# Side-chain swaps in an antibody Fv against a bacterial metal-binding protein

The starting design is an antibody Fv that sits across a helix of its target, a bacterial metal-binding protein. All structures and changes in binding described here are computed, not measured.

Target sequence: MTSIHGHEVLTMMLSNGQSWTIDRLVAAIDEKFGREARFHTCSQEGMTARELVDFLAARGKFIPVEEGFVTHKSKICNH

Starting design: VH: QVQLKESGPGLVAPSQSLSITCTVSGFSLTDRAVHWVRQPPGKGLEWLGIIFPLGLKFYDSALMSRLSISKDNSKSQVFLKMNSLQSTDTAMYYCASPPGFGSTNLPYWGQGTLVTVSA VL: DVLMTQTPLSLPVSLGDQASISCRSSQILEDSSGYTFFEWYLQKPGQSPKLLIYKASNRASGVPDRFSGSGSGTDFTLKISGVEAEDLGVYYCFQTLDDSPTFGGGTQLEIK

Backbone model:
């Protein structure tokens, strides 16, 4: 089972320029990567899609907008 | 409007377990994280752990073998459990919450509940 | 774990003075996106902690302009211009980097 880096989710969020809600984001992650996927970042491993969304939000990766949130390319770390 | 309130046992014997409930209102636990913080009498603040809206949890590394945080979103309750209590676990226990999803700062705190661990 | 060291431990002042409180972290508290995981809290006697400053320099809602936060990296400062009696209490710095947030040891602001 391949672990997916959280920056791939941020990249997915940018692809259409759309805003996101929590439910739509989790659903999109499940569709793109599979419901059984696990995610990692530089500091965390073994996260579910829902846990990754919690983590990314807590790291300031989401920017609030009127009907949800977006991200920006500057939020994607170089490591 | 936002309120958090801790409810705990007061006095507990050593080696027993602590259970504290944080009841929140004015927001949904599906939207905001809840932190647990304690303060021994006359001492500083000690962060204990967090539960996030979607279920991610972190614990203080020194205490994580004895701590468990859970919640019931439908009841607006967050639970702290600590096993193997010692006299050094005597403290005021607080729950606190950020202003929204993804925020890490803590503008909202409960009033705290004192737990005394006494032989 | 990130160690947070506050100085001084006790800061006696006269009302109207400027006060300055320092906090040093054992690790850099910014991530690559420029987000600073650093906050200041005040705990008045008999009360719960109150958020003063988040992201090192942003005042929380309702916090007077006399409070200002500054600093970056590992060194952070809270300044209070024109100390008032309601400002007395213990000030704590707090870092939220990664999965193990920690408080500083506290600085007691008191009238001399």
């Amino acid at each position: 089972m391949t672990s997916i880096h959280g920056h791939e989710v941020l990249t997915m969020m940018l692809s259409n320029g759309q805003s996101w809600t929590i439910d739509r984001l989790v659903a999109a992650i499940d569709e793109k990567f599979g419901r059984e996927a696990r995610f990692h970042t530089c500091s965390q491993e073994g996260m579910t899609a829902r846990e990754l969304v919690d983590f990314l939000a807590a790291r300031g990766k989401f920017i609030p907008v009127e009907e949800g949130f977006v991200t920006h390319k500057s939020k994607i770390c170089n490591h | 409007q936002v309120q958090l309130k801790e409810s705990g046992p007061g006095l507990v014997a050593p080696s027993q377990s602590l259970s504290i409930t944080c009841t929140v209102s004015g927001f949904s636990l599906t939207d905001r994280a809840v932190h647990w913080v304690r303060q021994p009498p006359g001492k500083g603040l000690e962060w204990l752990g967090i539960i996030f809206p979607l279920g991610l949890k972190f614990y203080d590394s020194a205490l994580m073998s004895r701590l468990s945080i859970s919640k019931d979103n439908s009841k607006s309750q967050v639970f702290l459990k600590m096993n193997s209590l010692q006299s050094t676990d005597t403290a005021m226990y607080y729950c606190a919450s950020p202003p929204g999803f993804g925020s890490t700062n803590l503008p909202y705190w409960g009033q705290g509940t004192l737990v005394t661990v006494s032989a | 774990d990130v160690l947070m060291t506050q100085t001084p431990l006790s800061l006696p002042v006269s009302l109207g003075d400027q006060a300055s409180i320092s906090c040093r972290s054992s690790q850099i508290l910014e991530d690559s996106s420029g987000y600073t995981f650093f906050e200041w809290y005040l705990q008045k006697p008999g009360q719960s902690p109150k958020l003063l400053i988040y992201k090192a320099s942003n005042r929380a809602s309702g916090v007077p302009d006399r409070f200002s936060g500054s600093g970056s990296g590992t060194d952070f400062t809270l300044k209070i211009s024109g100390v008032e009696a309601e400002d007395l209490g213990v000030y704590y710095c707090f870092q939220t980097l990664d999965d193990s947030p920690t408080f500083g040891g506290g600085t007691q602001l008191e009238i001399k």

Antibody residues are marked HC (heavy chain) or LC (light chain) and numbered sequentially along each chain. Unmarked residues belong to the target.

In CDR-H2, HC Phe52, HC Leu54 and HC Leu56 surround Asp54 on the helix, which accepts backbone hydrogen bonds from HC Leu54, HC Gly55 and HC Leu56. From CDR-H3, HC Phe101 rests against Ile22, Val53, Ala57 and Phe62. The light chain covers Arg59 at the helix's end and the loop residues Gly60 and Lys61, and also reaches Gln44 and Lys75. The starting design serves as the current lead until a candidate surpasses it.

## 1. HC Leu56

Introduced into this binder, HC leucine 56 to glutamate is predicted to be a large setback for binding. The leucine lies against Glu51, Asp54 and Phe55, whereas the candidate has no reliable pose. A carboxylate here probably suffers repulsion from the acidic residues and makes a poor partner for the phenyl ring.

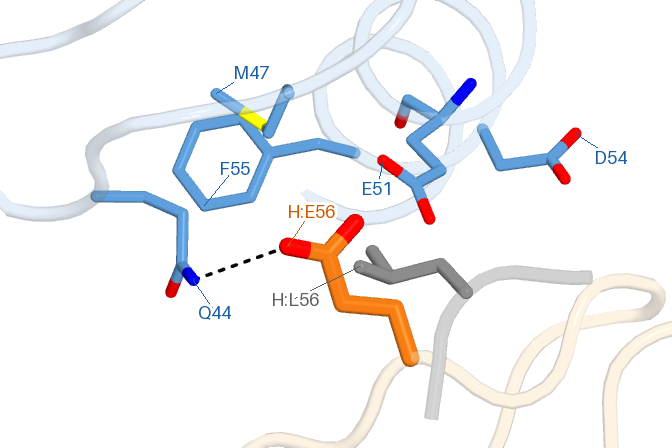
HC leucine 56 to glutamate near target Glu51, Asp54 and Phe55, with the old side chain gray, the new one orange and target residues blue. The close-ups each come from a single predicted structure, whose polar contacts are dashed; only those that persist from model to model count as bonds in the text.

## 2. HC Phe101 and LC Leu97

Swapping HC phenylalanine 101 to asparagine and LC leucine 97 to tyrosine gives what is probably a far worse binder. The model cannot place it with confidence. A small polar amide would poorly cover the hydrophobic patch around Ile22 and Ala57, but the tyrosine, replacing a leucine that only grazes Arg59, may share the blame.

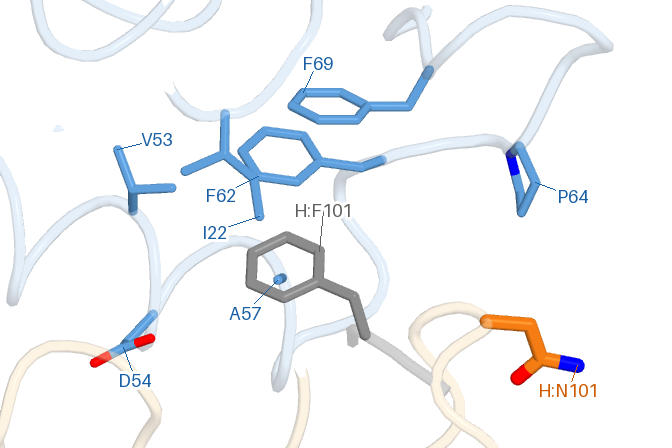
HC phenylalanine 101 to asparagine, overlaid on the earlier pose, with target Ile22, Val53, Ala57 and Phe62.

## 3. HC Leu56

With HC leucine 56 to glycine, predicted binding comes out far weaker than for the current lead. No dependable pose emerges. Glycine adds no charge, so the leucine's own packing on Glu51, Asp54 and Phe55 appears to matter. Extra flexibility may also unsettle the backbone bond to Asp54.

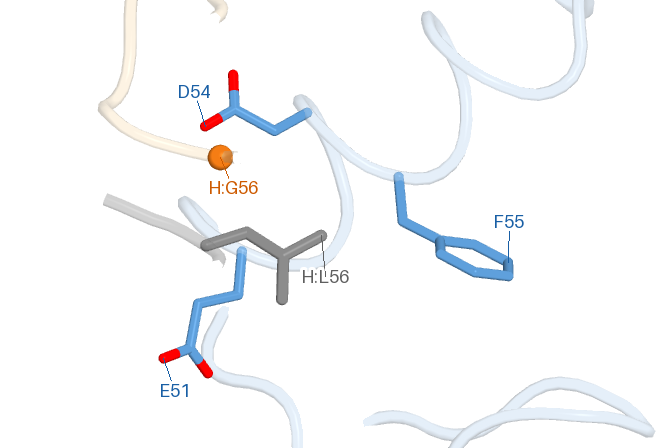
HC leucine 56 to glycine beside target Glu51, Asp54 and Phe55.

## 4. HC Leu56 and LC Tyr35

With HC leucine 56 to glutamine and LC tyrosine 35 to phenylalanine in place, the target is predicted to be engaged far worse than by the current lead. The binding geometry becomes uncertain. A polar amide beside Phe55 is a plausible cause, given the other swaps there, although removing the hydroxyl from the ring that covers Gly60 could contribute.

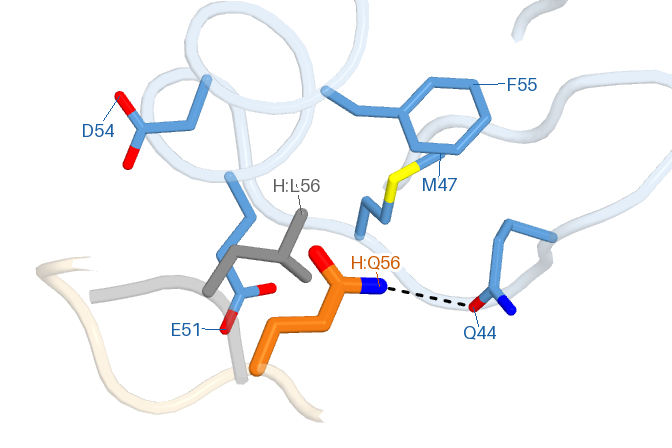
HC leucine 56 to glutamine among target Met47, Glu51, Asp54 and Phe55.

## 5. HC Leu54 and LC Asp98

Introduced together, HC leucine 54 to methionine and LC aspartate 98 to asparagine are a predicted setback for binding. Methionine retains the packing on Ile22, Arg50 and Asp54 and the backbone bond, but misses Val53, perhaps because it is unbranched. LC residue 98 merely brushes Arg59 in either form. Elsewhere, HC Phe101 gains Phe69 and LC Asp99 loses its hydrogen bond to Gln44. Neither swap can be singled out.

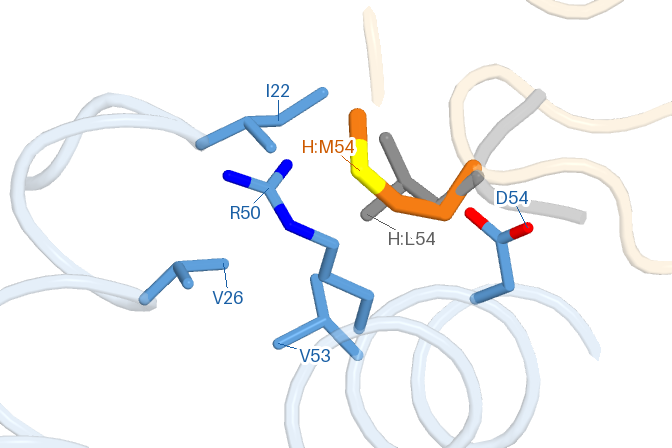
HC leucine 54 to methionine with target Ile22, Arg50, Val53 and Asp54.

## 6. HC Phe58 and LC Asp99

Swapping HC phenylalanine 58 to leucine and LC aspartate 99 to threonine gives what is probably a better binder. The phenylalanine packs on Gln44 and Phe55, while its replacement hardly reaches Gln44. On the light chain, the aspartate's hydrogen bond to Gln44 gives way to threonine packing on Phe55. HC Leu56 also gains Met47, and HC Phe101 loses Phe62.

An uncharged, methyl-bearing side chain may suit the edge of Phe55, with the smaller leucine making room, though the swaps are not tested separately. Both are carried forward in the current lead.

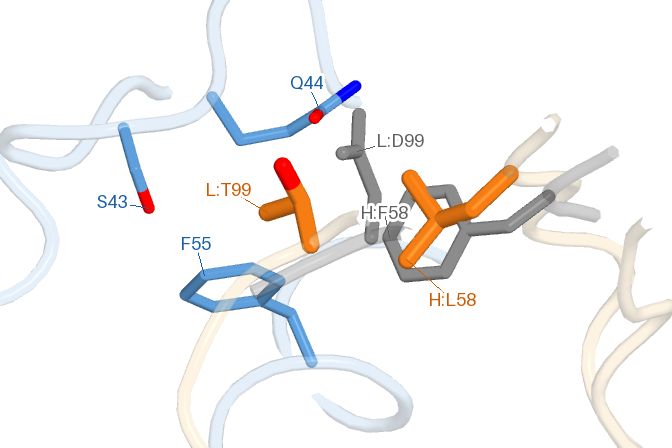
LC aspartate 99 to threonine and HC phenylalanine 58 to leucine near target Ser43, Gln44 and Phe55.

## 7. HC Phe52 and HC Leu56

With HC phenylalanine 52 to glycine and HC leucine 56 to isoleucine, computed binding comes out far weaker than for the current lead. The candidate finds no convincing pose. Glycine removes the ring lying on Asp54 and Ala58, while isoleucine branches closer to the backbone and may fit less well against Met47 and Phe55. Either could be responsible.

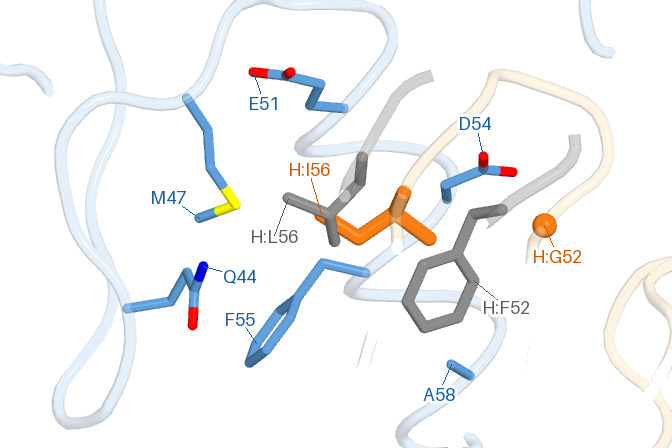
HC leucine 56 to isoleucine and HC phenylalanine 52 to glycine with target Met47, Asp54, Phe55 and Ala58.

## 8. HC Phe101 and LC Ser33

With HC phenylalanine 101 to isoleucine and LC serine 33 to glutamine in place, modelled engagement of the target is far worse than for the current lead. Its placement is unresolved. Isoleucine is hydrophobic but may not span Ile22 and Ala57 as the ring does. The effect of a longer side chain beside Lys75 cannot be separated from this.

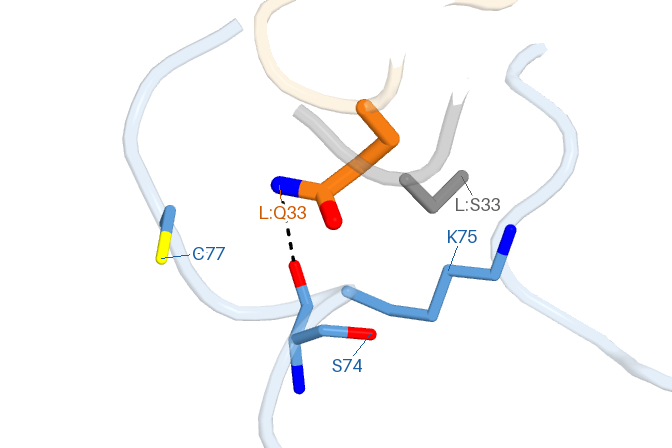
LC serine 33 to glutamine near target Ser74, Lys75 and Cys77.

## 9. HC Phe101

Introduced alone, HC phenylalanine 101 to leucine is expected to be a large setback for binding. No trustworthy pose remains. This isolates the position and suggests that hydrophobicity is not enough: the patch at Ile22 and Ala57 seems to need the ring's reach or flat face, consistent with the asparagine and isoleucine candidates.

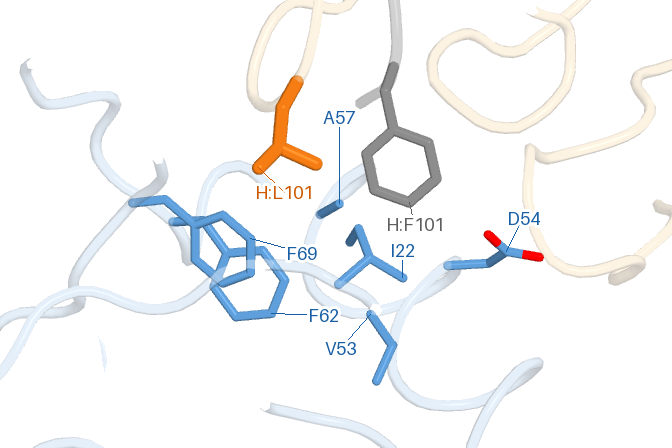
HC phenylalanine 101 to leucine with target Ile22, Val53, Ala57 and Phe62.

## 10. HC Leu54

Swapping HC leucine 54 to tryptophan gives what is probably a far worse binder. The leucine nestles among Ile22, Arg50, Val53 and Asp54, but the candidate cannot be positioned reliably. The indole is likely too bulky for this recess, and could push the loop's backbone away from Asp54.

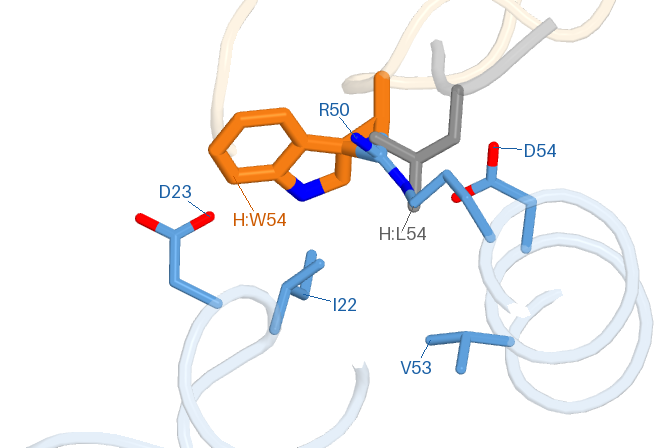
HC leucine 54 to tryptophan among target Ile22, Arg50, Val53 and Asp54.

## 11. HC Leu54

With HC leucine 54 to alanine, predicted binding comes out far weaker than for the current lead. Alanine touches Arg50 and Glu51 and keeps its backbone bond to Asp54, but leaves Ile22 and Val53. HC Gly55 and HC Leu56 lose their backbone bonds to Asp54, and the latter also stops packing on it.

New contacts do not compensate: a backbone bond from HC Thr30 to Arg50, HC Pro53 on Asp54, and HC Phe101 on Val53. The leucine therefore appears to hold the whole loop in register.

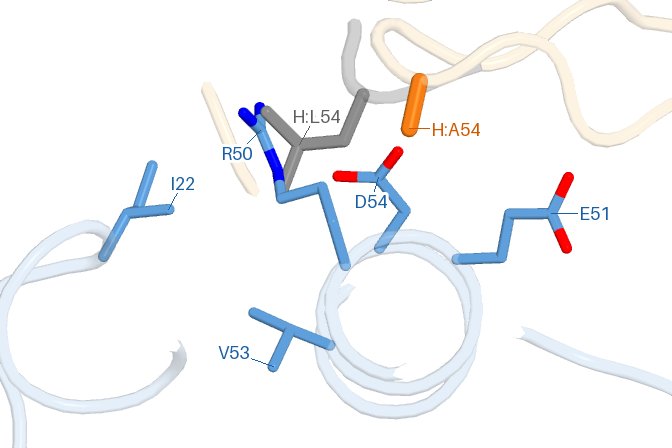
HC leucine 54 to alanine with target Ile22, Arg50, Glu51, Val53 and Asp54.

## 12. HC Phe52, HC Leu54, LC Ser33 and LC Thr96

With HC phenylalanine 52 to tyrosine, HC leucine 54 to alanine, LC serine 33 to aspartate and LC threonine 96 to phenylalanine in place, the target is predicted to be engaged far worse than by the current lead. No clear pose results. The alanine is already damaging alone, so little can be concluded about the tyrosine near Ala58, the aspartate near Lys75, or replacing the threonine whose backbone bonds to Arg59.

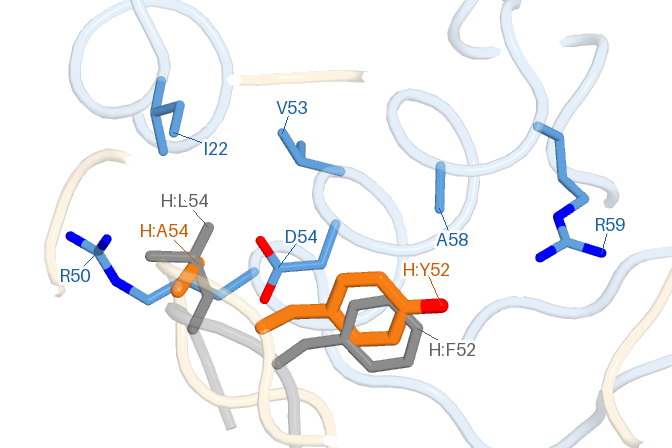
HC leucine 54 to alanine and HC phenylalanine 52 to tyrosine with target Ile22, Val53, Asp54 and Ala58.

## 13. LC Asp31

Introduced into the current lead, LC aspartate 31 to glutamate is a predicted improvement for binding. The aspartate pairs with Lys61 in the starting design, but by this stage it only skims Arg59. Glutamate forms salt bridges with both Arg59 and Lys61. The charge is unchanged, so the extra methylene probably helps by bringing the carboxylate within reach. The swap is kept.

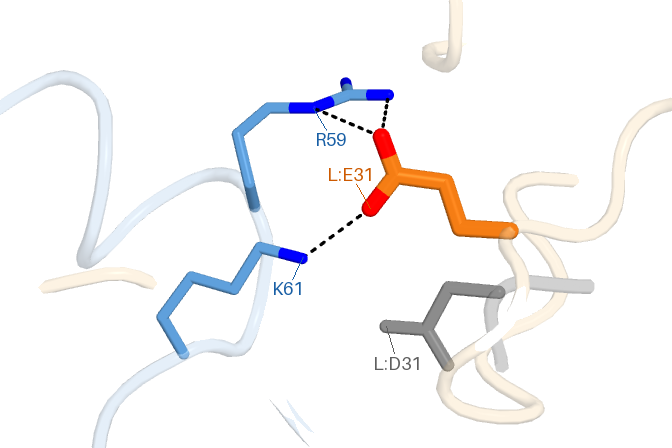
LC aspartate 31 to glutamate beside target Arg59 and Lys61.

## 14. HC Leu54

Swapping HC leucine 54 to isoleucine gives what is probably a far worse binder. Despite the near-identical size, the model settles on no firm pose. Together with methionine, tryptophan and alanine, this suggests that the recess by Ile22 and Val53 selects for shape, favoring leucine's branch point farther from the backbone.

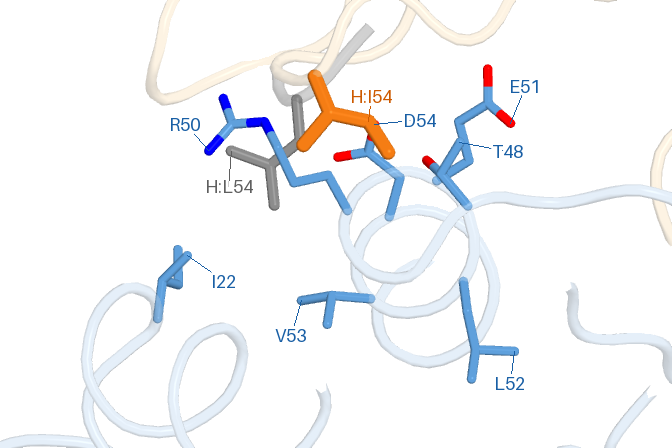
HC leucine 54 to isoleucine, overlaid on the earlier pose, with target Ile22, Arg50, Val53 and Asp54.

## 15. HC Phe52

With HC phenylalanine 52 to valine, computed binding comes out far weaker than for the current lead. The pose is again uncertain. Valine is probably too short to replace the ring across Asp54 and Ala58. The earlier candidates with glycine or tyrosine here carry other swaps, so this is the clearest evidence for the phenylalanine.

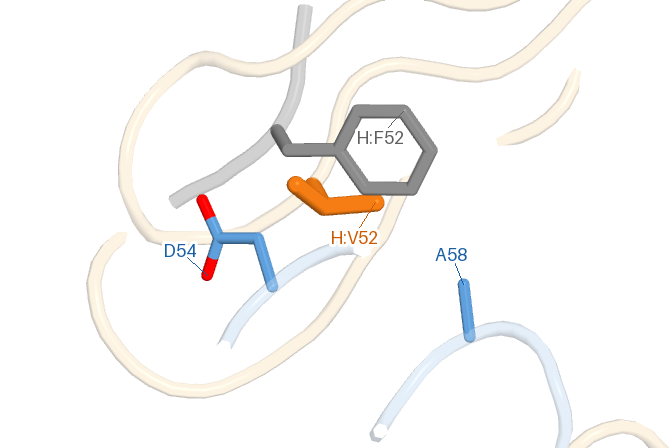
HC phenylalanine 52 to valine next to target Asp54 and Ala58.

## 16. LC Glu30, LC Ser33, LC Thr36 and LC Pro101

With LC glutamate 30 to valine, LC serine 33 to aspartate, LC threonine 36 to leucine and LC proline 101 to tyrosine in place, the target is predicted to be engaged better than by the current lead. The aspartate keeps the serine's packing on Lys75 and adds a salt bridge to it. The other positions make no lasting target contact before or after.

The charge pair is the most visible explanation, but indirect effects on loop shape cannot be excluded. All four swaps are carried forward.

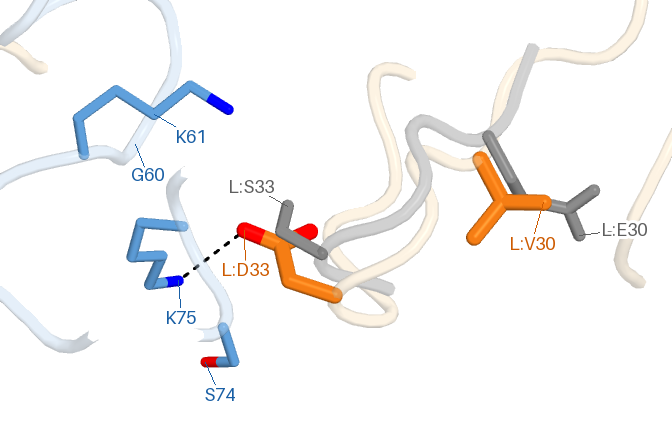
LC serine 33 to aspartate and LC glutamate 30 to valine with target Gly60, Lys61, Ser74 and Lys75.

## 17. HC Pro53 and LC Asp33

Introduced together, HC proline 53 to arginine and LC aspartate 33 to arginine are a large predicted setback for binding. No credible pose is found. The LC swap replaces the partner of Lys75 with a like charge. The proline has little contact with Asp54 but may shape CDR-H2, so either swap could account for the loss.

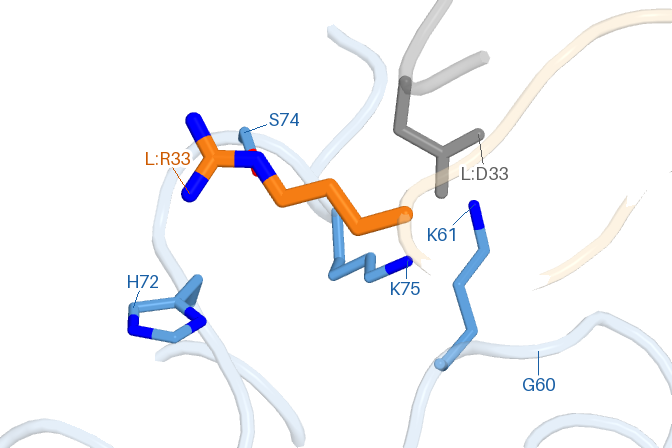
LC aspartate 33 to arginine, overlaid on the earlier pose, with target Lys61, Ser74 and Lys75.

## The resulting design

The best design is candidate 16, which combines the swaps of candidates 6, 13 and 16. It is predicted to bind far better than the starting design, with a confidently modelled interface.

Final design: VH: QVQLKESGPGLVAPSQSLSITCTVSGFSLTDRAVHWVRQPPGKGLEWLGIIFPLGLKLYDSALMSRLSISKDNSKSQVFLKMNSLQSTDTAMYYCASPPGFGSTNLPYWGQGTLVTVSA VL: DVLMTQTPLSLPVSLGDQASISCRSSQILVESDGYLFFEWYLQKPGQSPKLLIYKASNRASGVPDRFSGSGSGTDFTLKISGVEAEDLGVYYCFQTLDTSYTFGGGTQLEIK

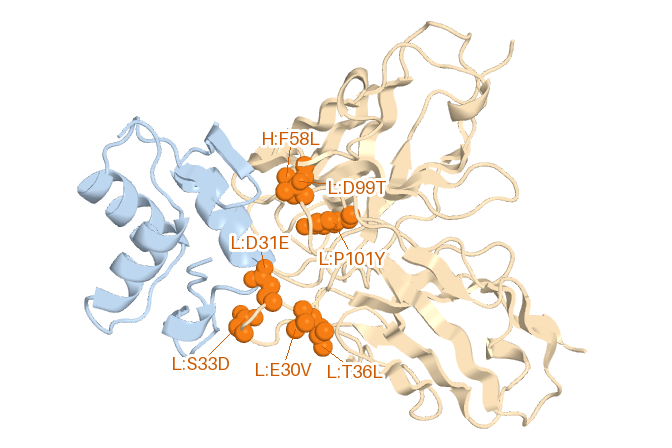
The final complex, with the target pale blue, the binder pale orange and side chains that differ from the start as orange spheres.

## What the target asks of a binder

The predictions favor a closely fitted hydrophobic core on the helix. It needs leucine at HC 54 against Ile22 and Val53, leucine at HC 56 against Met47 and Phe55, phenylalanine at HC 52 across Asp54 and Ala58, and phenylalanine at HC 101 on Ile22 and Ala57. The backbone of HC 54 to 56 should stay hydrogen-bonded to Asp54.

Around this core, the predictions favor acidic side chains facing the basic residues: glutamate at LC 31 for Arg59 and Lys61 and, less certainly, aspartate at LC 33 for Lys75. Threonine at LC 99, paired with leucine at HC 58, suits the surface at Ser43, Gln44 and Phe55.

They disfavor shrinking the core rings, adding charge or removing the side chain at HC 56, changing size or branching at HC 54, and probably placing a positive charge opposite Lys75.